# Mutating a minibinder against a bacterial histidine kinase

Our target was a histidine kinase from a Spirochaetaceae bacterium, possibly just one domain of it.

Target sequence: MTEQRKNEFLSLSLAHAGELAYAEEAAGSYELLGHLNRFFRYVTHQADRVILKDEIRACQAYVSIQQISSPFSLTVDFEPTDETEEALVSRFAVIDVLDEYIESSSGMQPAGLALTLRLRREGPTVQCELYAQGKATPETVRALA

Starting minibinder: MEFLSFEELRSAYFVMSGSSSSSEDKKALKKMLKELFSKVGDDFEDVKKFFESQFGFDFDDDD

The two are predicted to dock like this:
Amino acid sequence: MTEQRKNEFLSLSLAHAGELAYAEEAAGSYELLGHLNRFFRYVTHQADRVILKDEIRACQAYVSIQQISSPFSLTVDFEPTDETEEALVSRFAVIDVLDEYIESSSGMQPAGLALTLRLRREGPTVQCELYAQGKATPETVRALA
Amino acid sequence: MEFLSFEELRSAYFVMSGSSSSSEDKKALKKMLKELFSKVGDDFEDVKKFFESQFGFDFDDDD
Repeated sequence: MTEQRKNEFLSLSLAHAGELAYAEEAAGSYELLGHLNRFFRYVTHQADRVILKDEIRACQAYVSIQQISSPFSLTVDFEPTDETEEALVSRFAVIDVLDEYIESSSGMQPAGLALTLRLRREGPTVQCELYAQGKATPETVRALA
Repeated sequence: MEFLSFEELRSAYFVMSGSSSSSEDKKALKKMLKELFSKVGDDFEDVKKFFESQFGFDFDDDD
């Protein structure tokens, strides 16, 4: 399809830009382009259900882009277990947890955000728990199905 | 610039892939890329020229 062609062309263009960044020793730009490429390849993924490991990798790219975009610090410590790594979850479910929390907290945290995202299997589902630094109870709990 | 929303990143994807031709969206993409590249602190002239050629805008033109 035309959209699939456009997505592949974009991915190749970002990879080429990354090669140029590498050749001119622009290490930060090289890393940024890598994060953008990984994130955009994931955004084009058309499956409704995805492997949790792939969603987490996209979240890591998303967080890296966010840290570049903001003067405020953002760190997210991802704590999956081996039991959850290959679980099927709704696409964007973990990204939505992060995006919603970051949006609600944006501009109100001059020291920045330090978060822990835990993933644990509970029977047939995976539970996503988001903790703010120093808190014993999660800010968000969401079943990823 | 504060944190980017997931929707803003998706909009950038649509412009860069050619799925949106809105001048407003292109201006937003240019602003986003300019800010991101400036924050990494690199000299990125070849990358800058590639993006300008590829997407038809000028990073230095914000009169």

Every structure and outcome here was computed rather than measured, with each effect judged by comparing predicted interfaces.

## 1. K39R

We began in the binder's second helix, where Lys39 lay against target Ile68 and Ser69 and hydrogen-bonded to the Ser69 backbone. With arginine, computed binding went down, so the starting design remained the current lead.

Arginine bonded to the Ile68 backbone instead and reached Pro71, while binder Asp42 lost a hydrogen bond to target Ser29. The larger side chain may have nudged the neighboring loop.

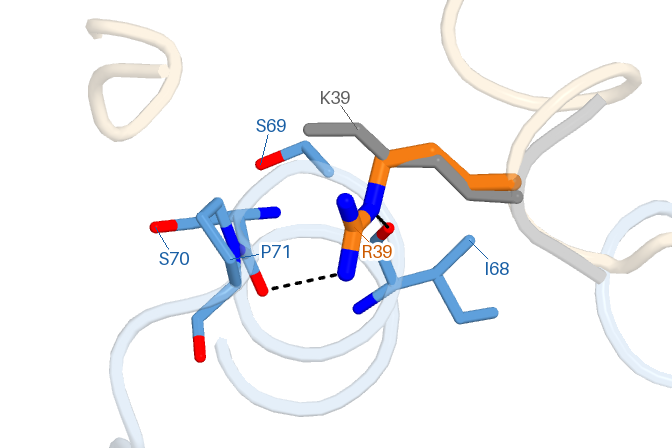
K39R beside target Ile68, Ser69 and Pro71, with the old side chain gray, the new one orange and target residues blue. Here and below, any dashes link polar atoms that lie close in one sampled model; the text counts only contacts that most of the models share.

## 2. D42I

In that loop, Asp42 touched target Ala26 and hydrogen-bonded to the backbones of Gly28 and Ser29, as well as to the Ser29 side chain. Isoleucine was predicted to be severely damaging.

The candidate could not be placed reliably on the target. A hydrocarbon side chain cannot accept hydrogen bonds, so a polar anchor was probably lost.

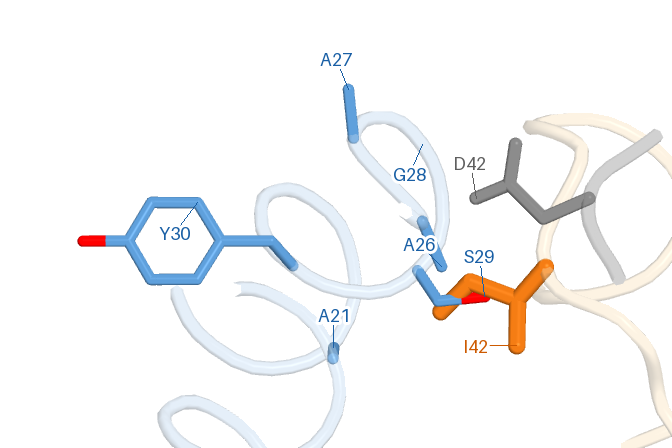
D42I, overlaid on the earlier design's pose, near target Ala26, Gly28 and Ser29.

## 3. F37Q

Back in the second helix, binder Phe37 rested on target Ser29, Leu32 and Leu33. Changing it to glutamine sent computed binding sharply down.

No dependable pose emerged, leaving us no new contacts to inspect. Presumably a polar amide was a poor substitute for a ring covering two leucines.

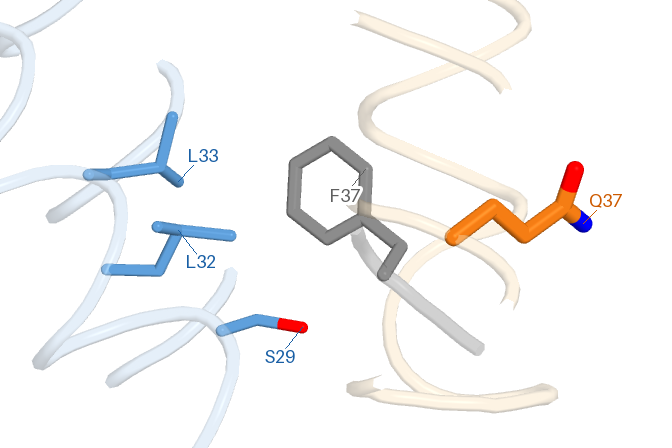
F37Q with target Ser29, Leu32 and Leu33.

## 4. F37Y

What about keeping that ring against the same three residues and adding a hydroxyl? Tyrosine came out far behind in the prediction.

Again the binder's placement was uncertain. Both replacements brought a polar group to the leucine patch, which suggests that it favored a wholly nonpolar partner.

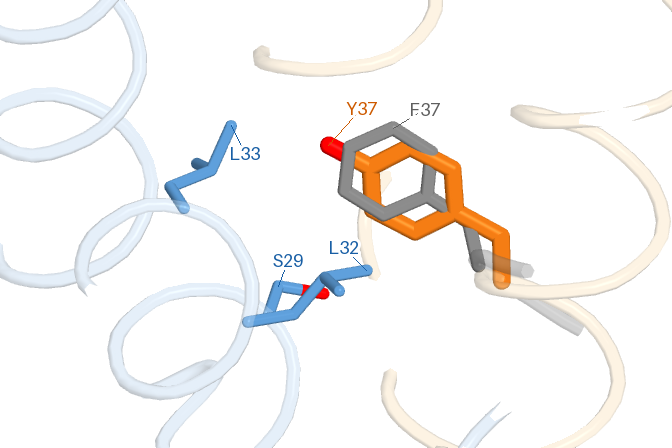
F37Y with target Ser29, Leu32 and Leu33.

## 5. F6L

In the binder's first helix, Phe6 contacted target Phe39, Phe92 and Ile95, and its backbone hydrogen-bonded to Asp99. Leucine was predicted to strengthen binding, and this candidate became the current lead.

Leu6 settled against target Tyr62, Ile95 and Asp99. Nearby, binder Leu9 traded target Ile65 for Phe40. A smaller side chain that was still hydrophobic may have let the helix seat more comfortably.

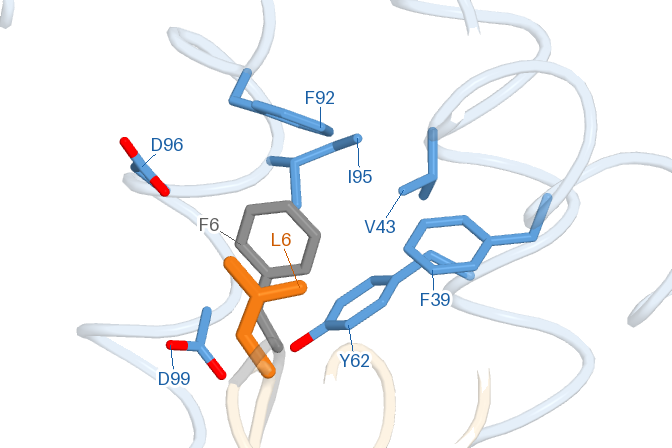
F6L among target Phe39, Tyr62, Phe92, Ile95 and Asp99.

## 6. Y13A

Two turns along, binder Tyr13 spread across target Leu10, Phe40, Val43 and Thr44. When it was cut back to alanine, computed binding went up substantially. The current lead now carried F6L+Y13A.

Alanine touched only Phe40 and Val43, but look at its neighbors: binder Leu6 gained target Phe39, Arg10 gained Val43, and Ala12 gained Phe40. The tyrosine had probably been propping the helix away from the surface. A residue can touch many partners and still be in the way.

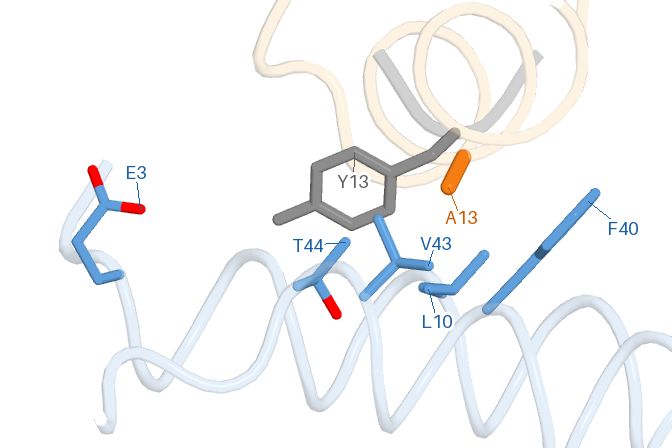
Y13A facing target Leu10, Phe40, Val43 and Thr44.

## 7. M16L

Binder Met16, on the same helix, sat against target Leu10, Leu14 and Phe40. Leucine was predicted to be tolerated, with no real gain, and we kept methionine.

Leu16 retained Leu10 and Phe40 but no longer reached Leu14. Either hydrophobic side chain seemed to cover this patch adequately.

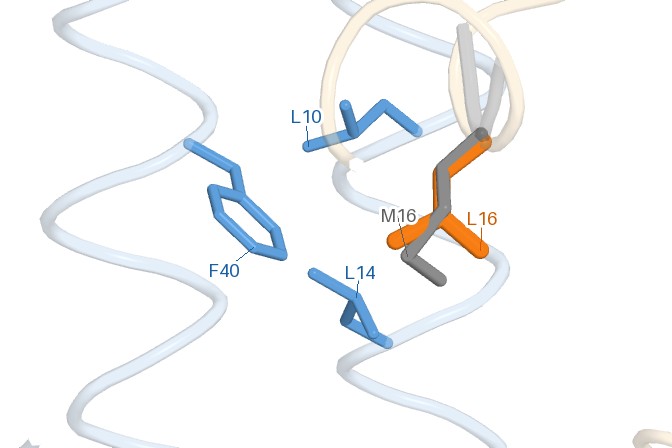
M16L with target Leu10, Leu14 and Phe40.

## 8. M1F+L33Y

This candidate paired two mutations. The binder's terminal Met1 grazed target Ser70, and its second-helix Leu33 only brushed target Leu36. Together the changes were predicted to weaken binding, and neither was kept.

Phe1 lay along target Ser69, Ser70 and Pro71, while Tyr33 found no consistent partner. Binder Phe3 shifted from target Gln66 and Ser70 toward Asp99 and Glu103. That rearrangement may have been costly, but we could not assign the loss to either mutation alone.

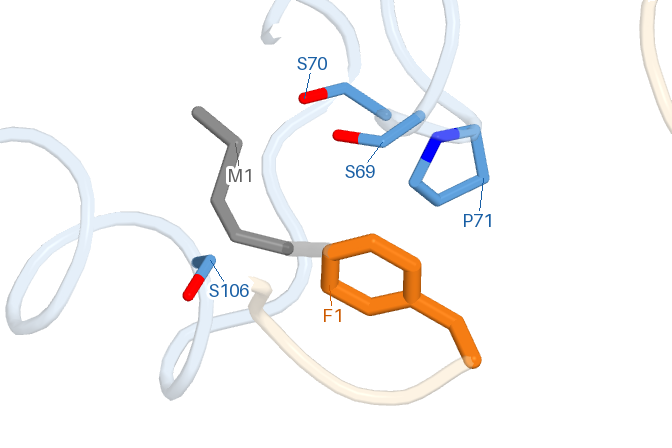
M1F, with the old binder overlaid on the new pose, beside target Ser69, Ser70 and Pro71.

## 9. S19E

Ser19, in the loop after the binder's first helix, made only glancing contact with target Glu3 and Lys6. Glutamate came out behind the current lead in the prediction.

It leaned on Lys6 without forming a salt bridge, and binder Val47 lost target Leu33. Nearby Glu3 may have offset any attraction to the lysine, though the contacts did not settle the cause.

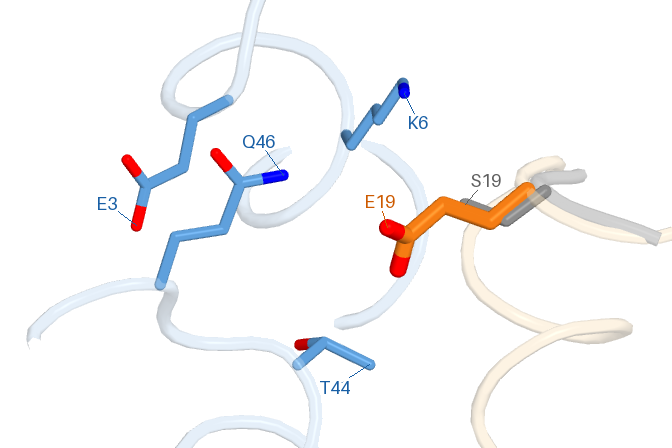
S19E near target Glu3 and Lys6.

## 10. D46A

In the binder's third helix, Asp46 touched target Leu20 and Glu24. Its backbone hydrogen-bonded to Glu24, placing two negative charges close together. With alanine, computed binding stayed about level, and the current lead was unchanged.

Ala46 kept those contacts without the repulsion, but binder Val47 lost its own backbone bond to Glu24. Perhaps the effects cancelled, or the repulsion had cost little.

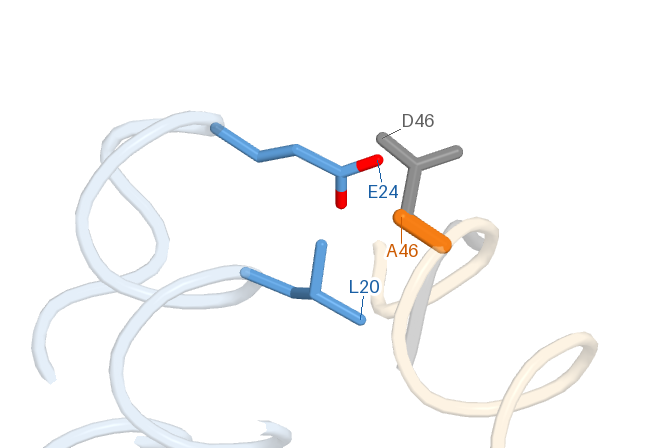
D46A with target Leu20 and Glu24.

## 11. K39Y

We returned to binder Lys39, which in the current lead rested on target Ile68. Tyrosine was predicted to weaken binding greatly.

The ring moved to Ser69 and Pro71, while binder Val40 lost target Leu32 and Val47 lost Ala17. Like arginine, this bulkier residue reached Pro71 and came with losses elsewhere, so slender lysine may simply have fitted best.

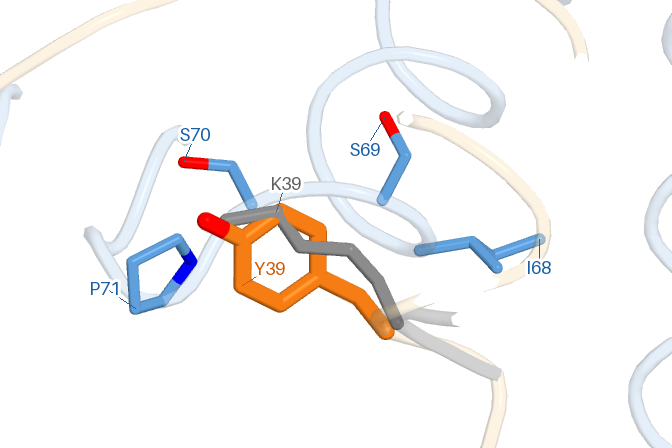
K39Y beside target Ile68, Ser69 and Pro71.

## 12. D42Y

Binder Asp42 still touched target Ala26 and hydrogen-bonded to Gly28 and Ser29. With tyrosine in its place, computed binding went down.

Tyr42 kept Ala26 and bonded to Glu24, but the bonds to Gly28 and Ser29 disappeared, as did binder Glu45's backbone bond to Glu24. Taken with the isoleucine result, this pointed to a need for a compact hydrogen-bond acceptor.

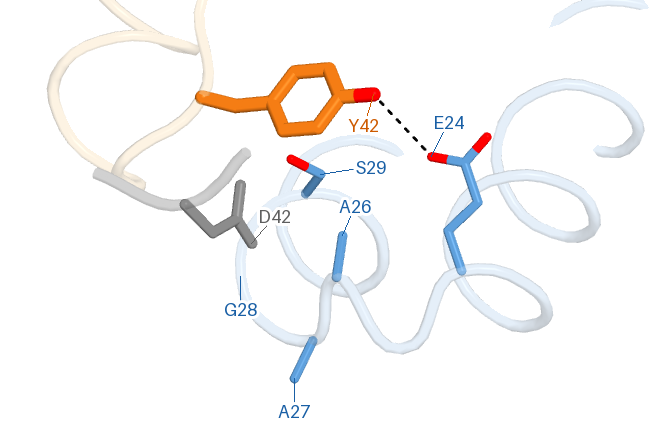
D42Y near target Glu24, Ala26, Gly28 and Ser29.

## 13. L9Y

Leu9, on the binder's first helix, nestled among target Phe39, Phe40 and Tyr62. Would another ring suit that aromatic company? Tyrosine came out far behind in the prediction.

It kept Phe40 and Tyr62 but exchanged Phe39 for Ile65. Binder Phe3 and Leu4 also lost target Ser70 and Ser69, respectively. The ring was probably too large to fit without displacing the binder's N-terminal segment.

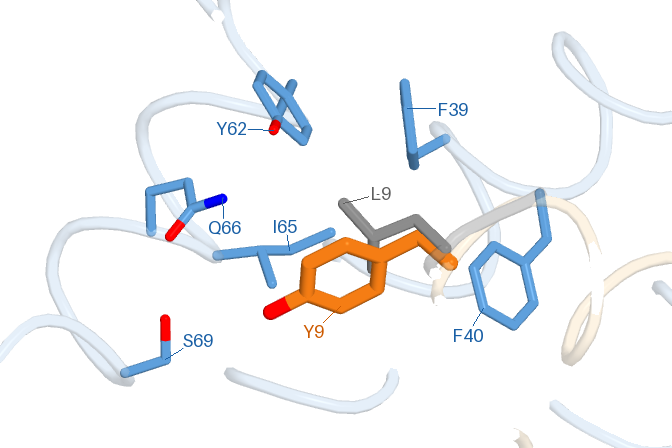
L9Y among target Phe39, Phe40, Tyr62 and Ile65.

## 14. F50Q

On the third helix, binder Phe50 covered target Ser13, His16, Ala17 and Leu20. Glutamine was predicted to be damaging.

Yet it hydrogen-bonded to His16 and to the backbones of Ser13 and Ala17, and it still touched Leu20. Polar groups must give up water to make such bonds, and these apparently did not repay the loss of a broad nonpolar face.

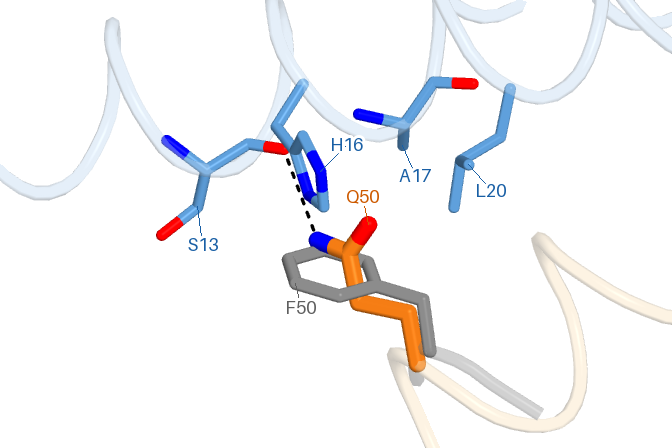
F50Q against target Ser13, His16, Ala17 and Leu20.

## 15. L6K

In the current lead, binder Leu6 contacted target Phe39, Ile95 and Asp99, with a backbone hydrogen bond to Asp99. Lysine drove computed binding far down.

It formed a salt bridge with target Asp96 and still touched Asp99, but gave up Phe39, Ile95 and the backbone bond. Despite the acidic rim, this site seemed to need the hydrophobic filling that leucine, and to a lesser degree phenylalanine, supplied.

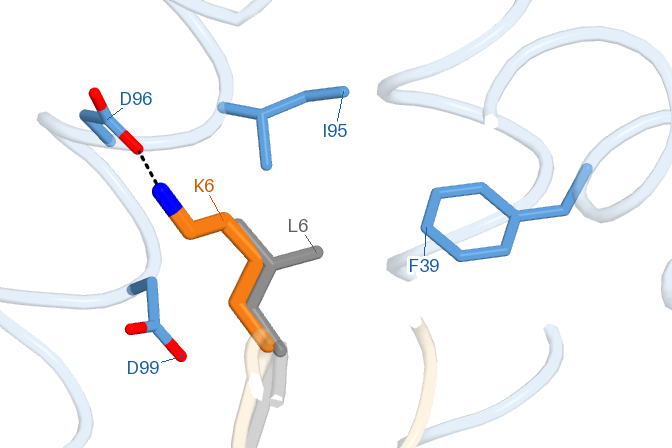
L6K with target Phe39, Ile95, Asp96 and Asp99.

## 16. A13M

Binder Ala13 sat against target Phe40 and Val43. Methionine was predicted to weaken binding severely.

Met13 contacted Phe39 and Phe40, while binder Leu9 and Ala12 both lost Phe40 and Met16 lost target Leu14. The longer side chain likely crowded out its own neighbors, even though its chemistry suited the surface.

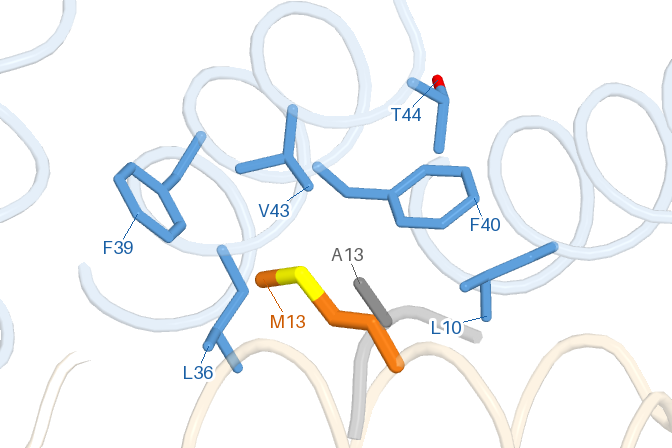
A13M facing target Phe39, Phe40 and Val43.

## 17. E2Q

Near the binder's N-terminus, Glu2 touched target Pro71. Glutamine left computed binding essentially unchanged and was not carried forward.

Gln2 made a backbone hydrogen bond to target Ser69 in place of the Pro71 contact. The charge at this position appeared to matter little.

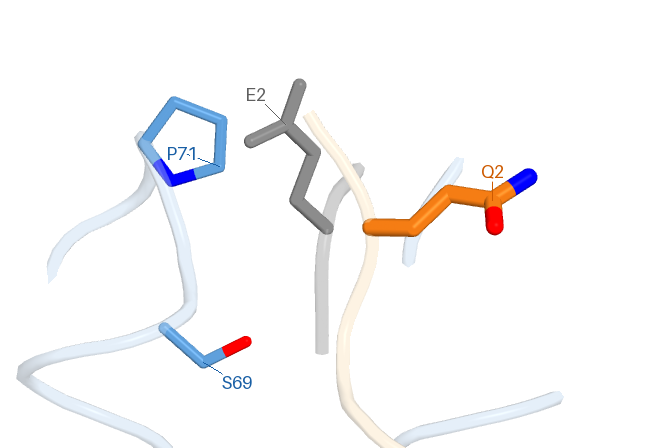
E2Q beside target Ser69 and Pro71.

## 18. A13H

Next, histidine replaced binder Ala13 opposite target Phe40 and Val43. This candidate came out behind in the prediction.

His13 kept both contacts and added a hydrogen bond to Thr44, but binder Arg10 lost Val43 and Ala12 lost Phe40. Those were two of the contacts gained when tyrosine was removed. All three larger residues trailed alanine, consistent with a tight space, although size alone did not explain why methionine fared worse than histidine.

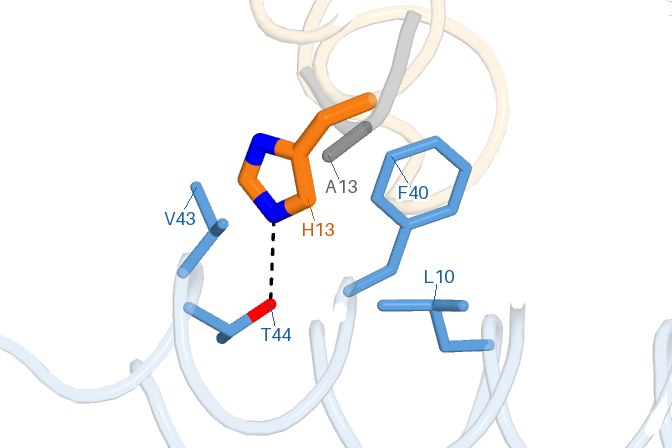
A13H facing target Phe40, Val43 and Thr44.

## 19. R10K+F44V

Binder Arg10, in the first helix, lay on target Val43 and Phe92, while Phe44, in the loop before the third helix, skimmed target Glu24 and Ser29. The pair of mutations was predicted to be advantageous, and the candidate became the current lead.

Lys10 kept the same partners, and Val44 remained at the fringe. Binder Phe14 gained target Val43 and Phe55 gained Phe9, while Asp46 and Val47 lost some packing. These mixed shifts gave no clear explanation, and neither mutation was tested alone.

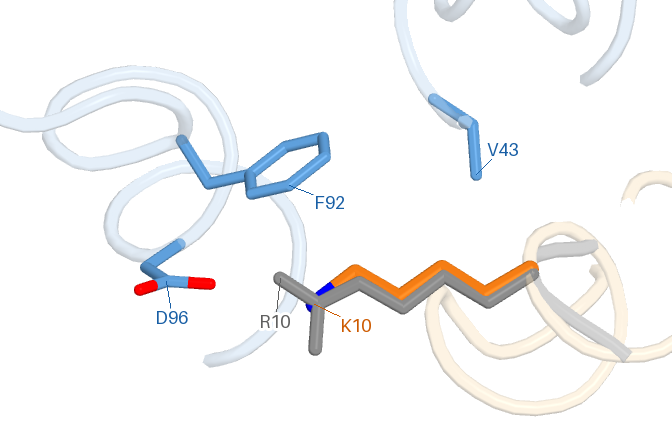
R10K near target Val43, Phe92 and Asp96.

## What the predictions favored

The best design overall carried F6L+R10K+Y13A+F44V. It had a confidently modelled interface and came out far ahead of the start in predicted binding.

Final sequence: MEFLSLEELKSAAFVMSGSSSSSEDKKALKKMLKELFSKVGDDVEDVKKFFESQFGFDFDDDD

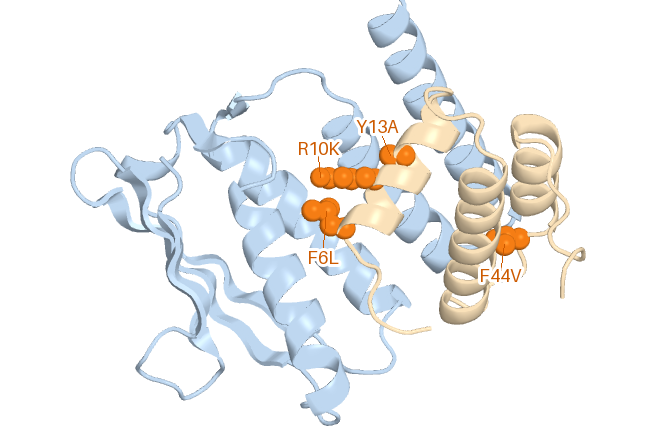
The final complex, with the target pale blue, the binder pale orange and the side chains that differ from the start as orange spheres.

So what did this target want? On the binder's first helix, the predictions favored modest hydrophobic side chains: Leu6 against target Phe39 and Ile95, Leu9 against Phe39, Phe40 and Tyr62, and little Ala13 against Phe40 and Val43. Position 16 accepted methionine or leucine.

Elsewhere, they favored nonpolar rings, with binder Phe37 on target Leu32 and Leu33 and binder Phe50 on His16, Ala17 and Leu20. The clearest polar preference was for binder Asp42, bonded to target Gly28 and Ser29, and lysine was the best residue tried at 39. Binder Phe3 and Val47 also contributed broad contacts but were never varied.

The predictions argued against extra bulk at binder positions 9, 13 and 39, polar groups at 6, 37 and 50, and giving up the aspartate at 42. Above all, they favored a close fit along the whole surface over a new hydrogen bond or salt bridge bought at the expense of existing packing.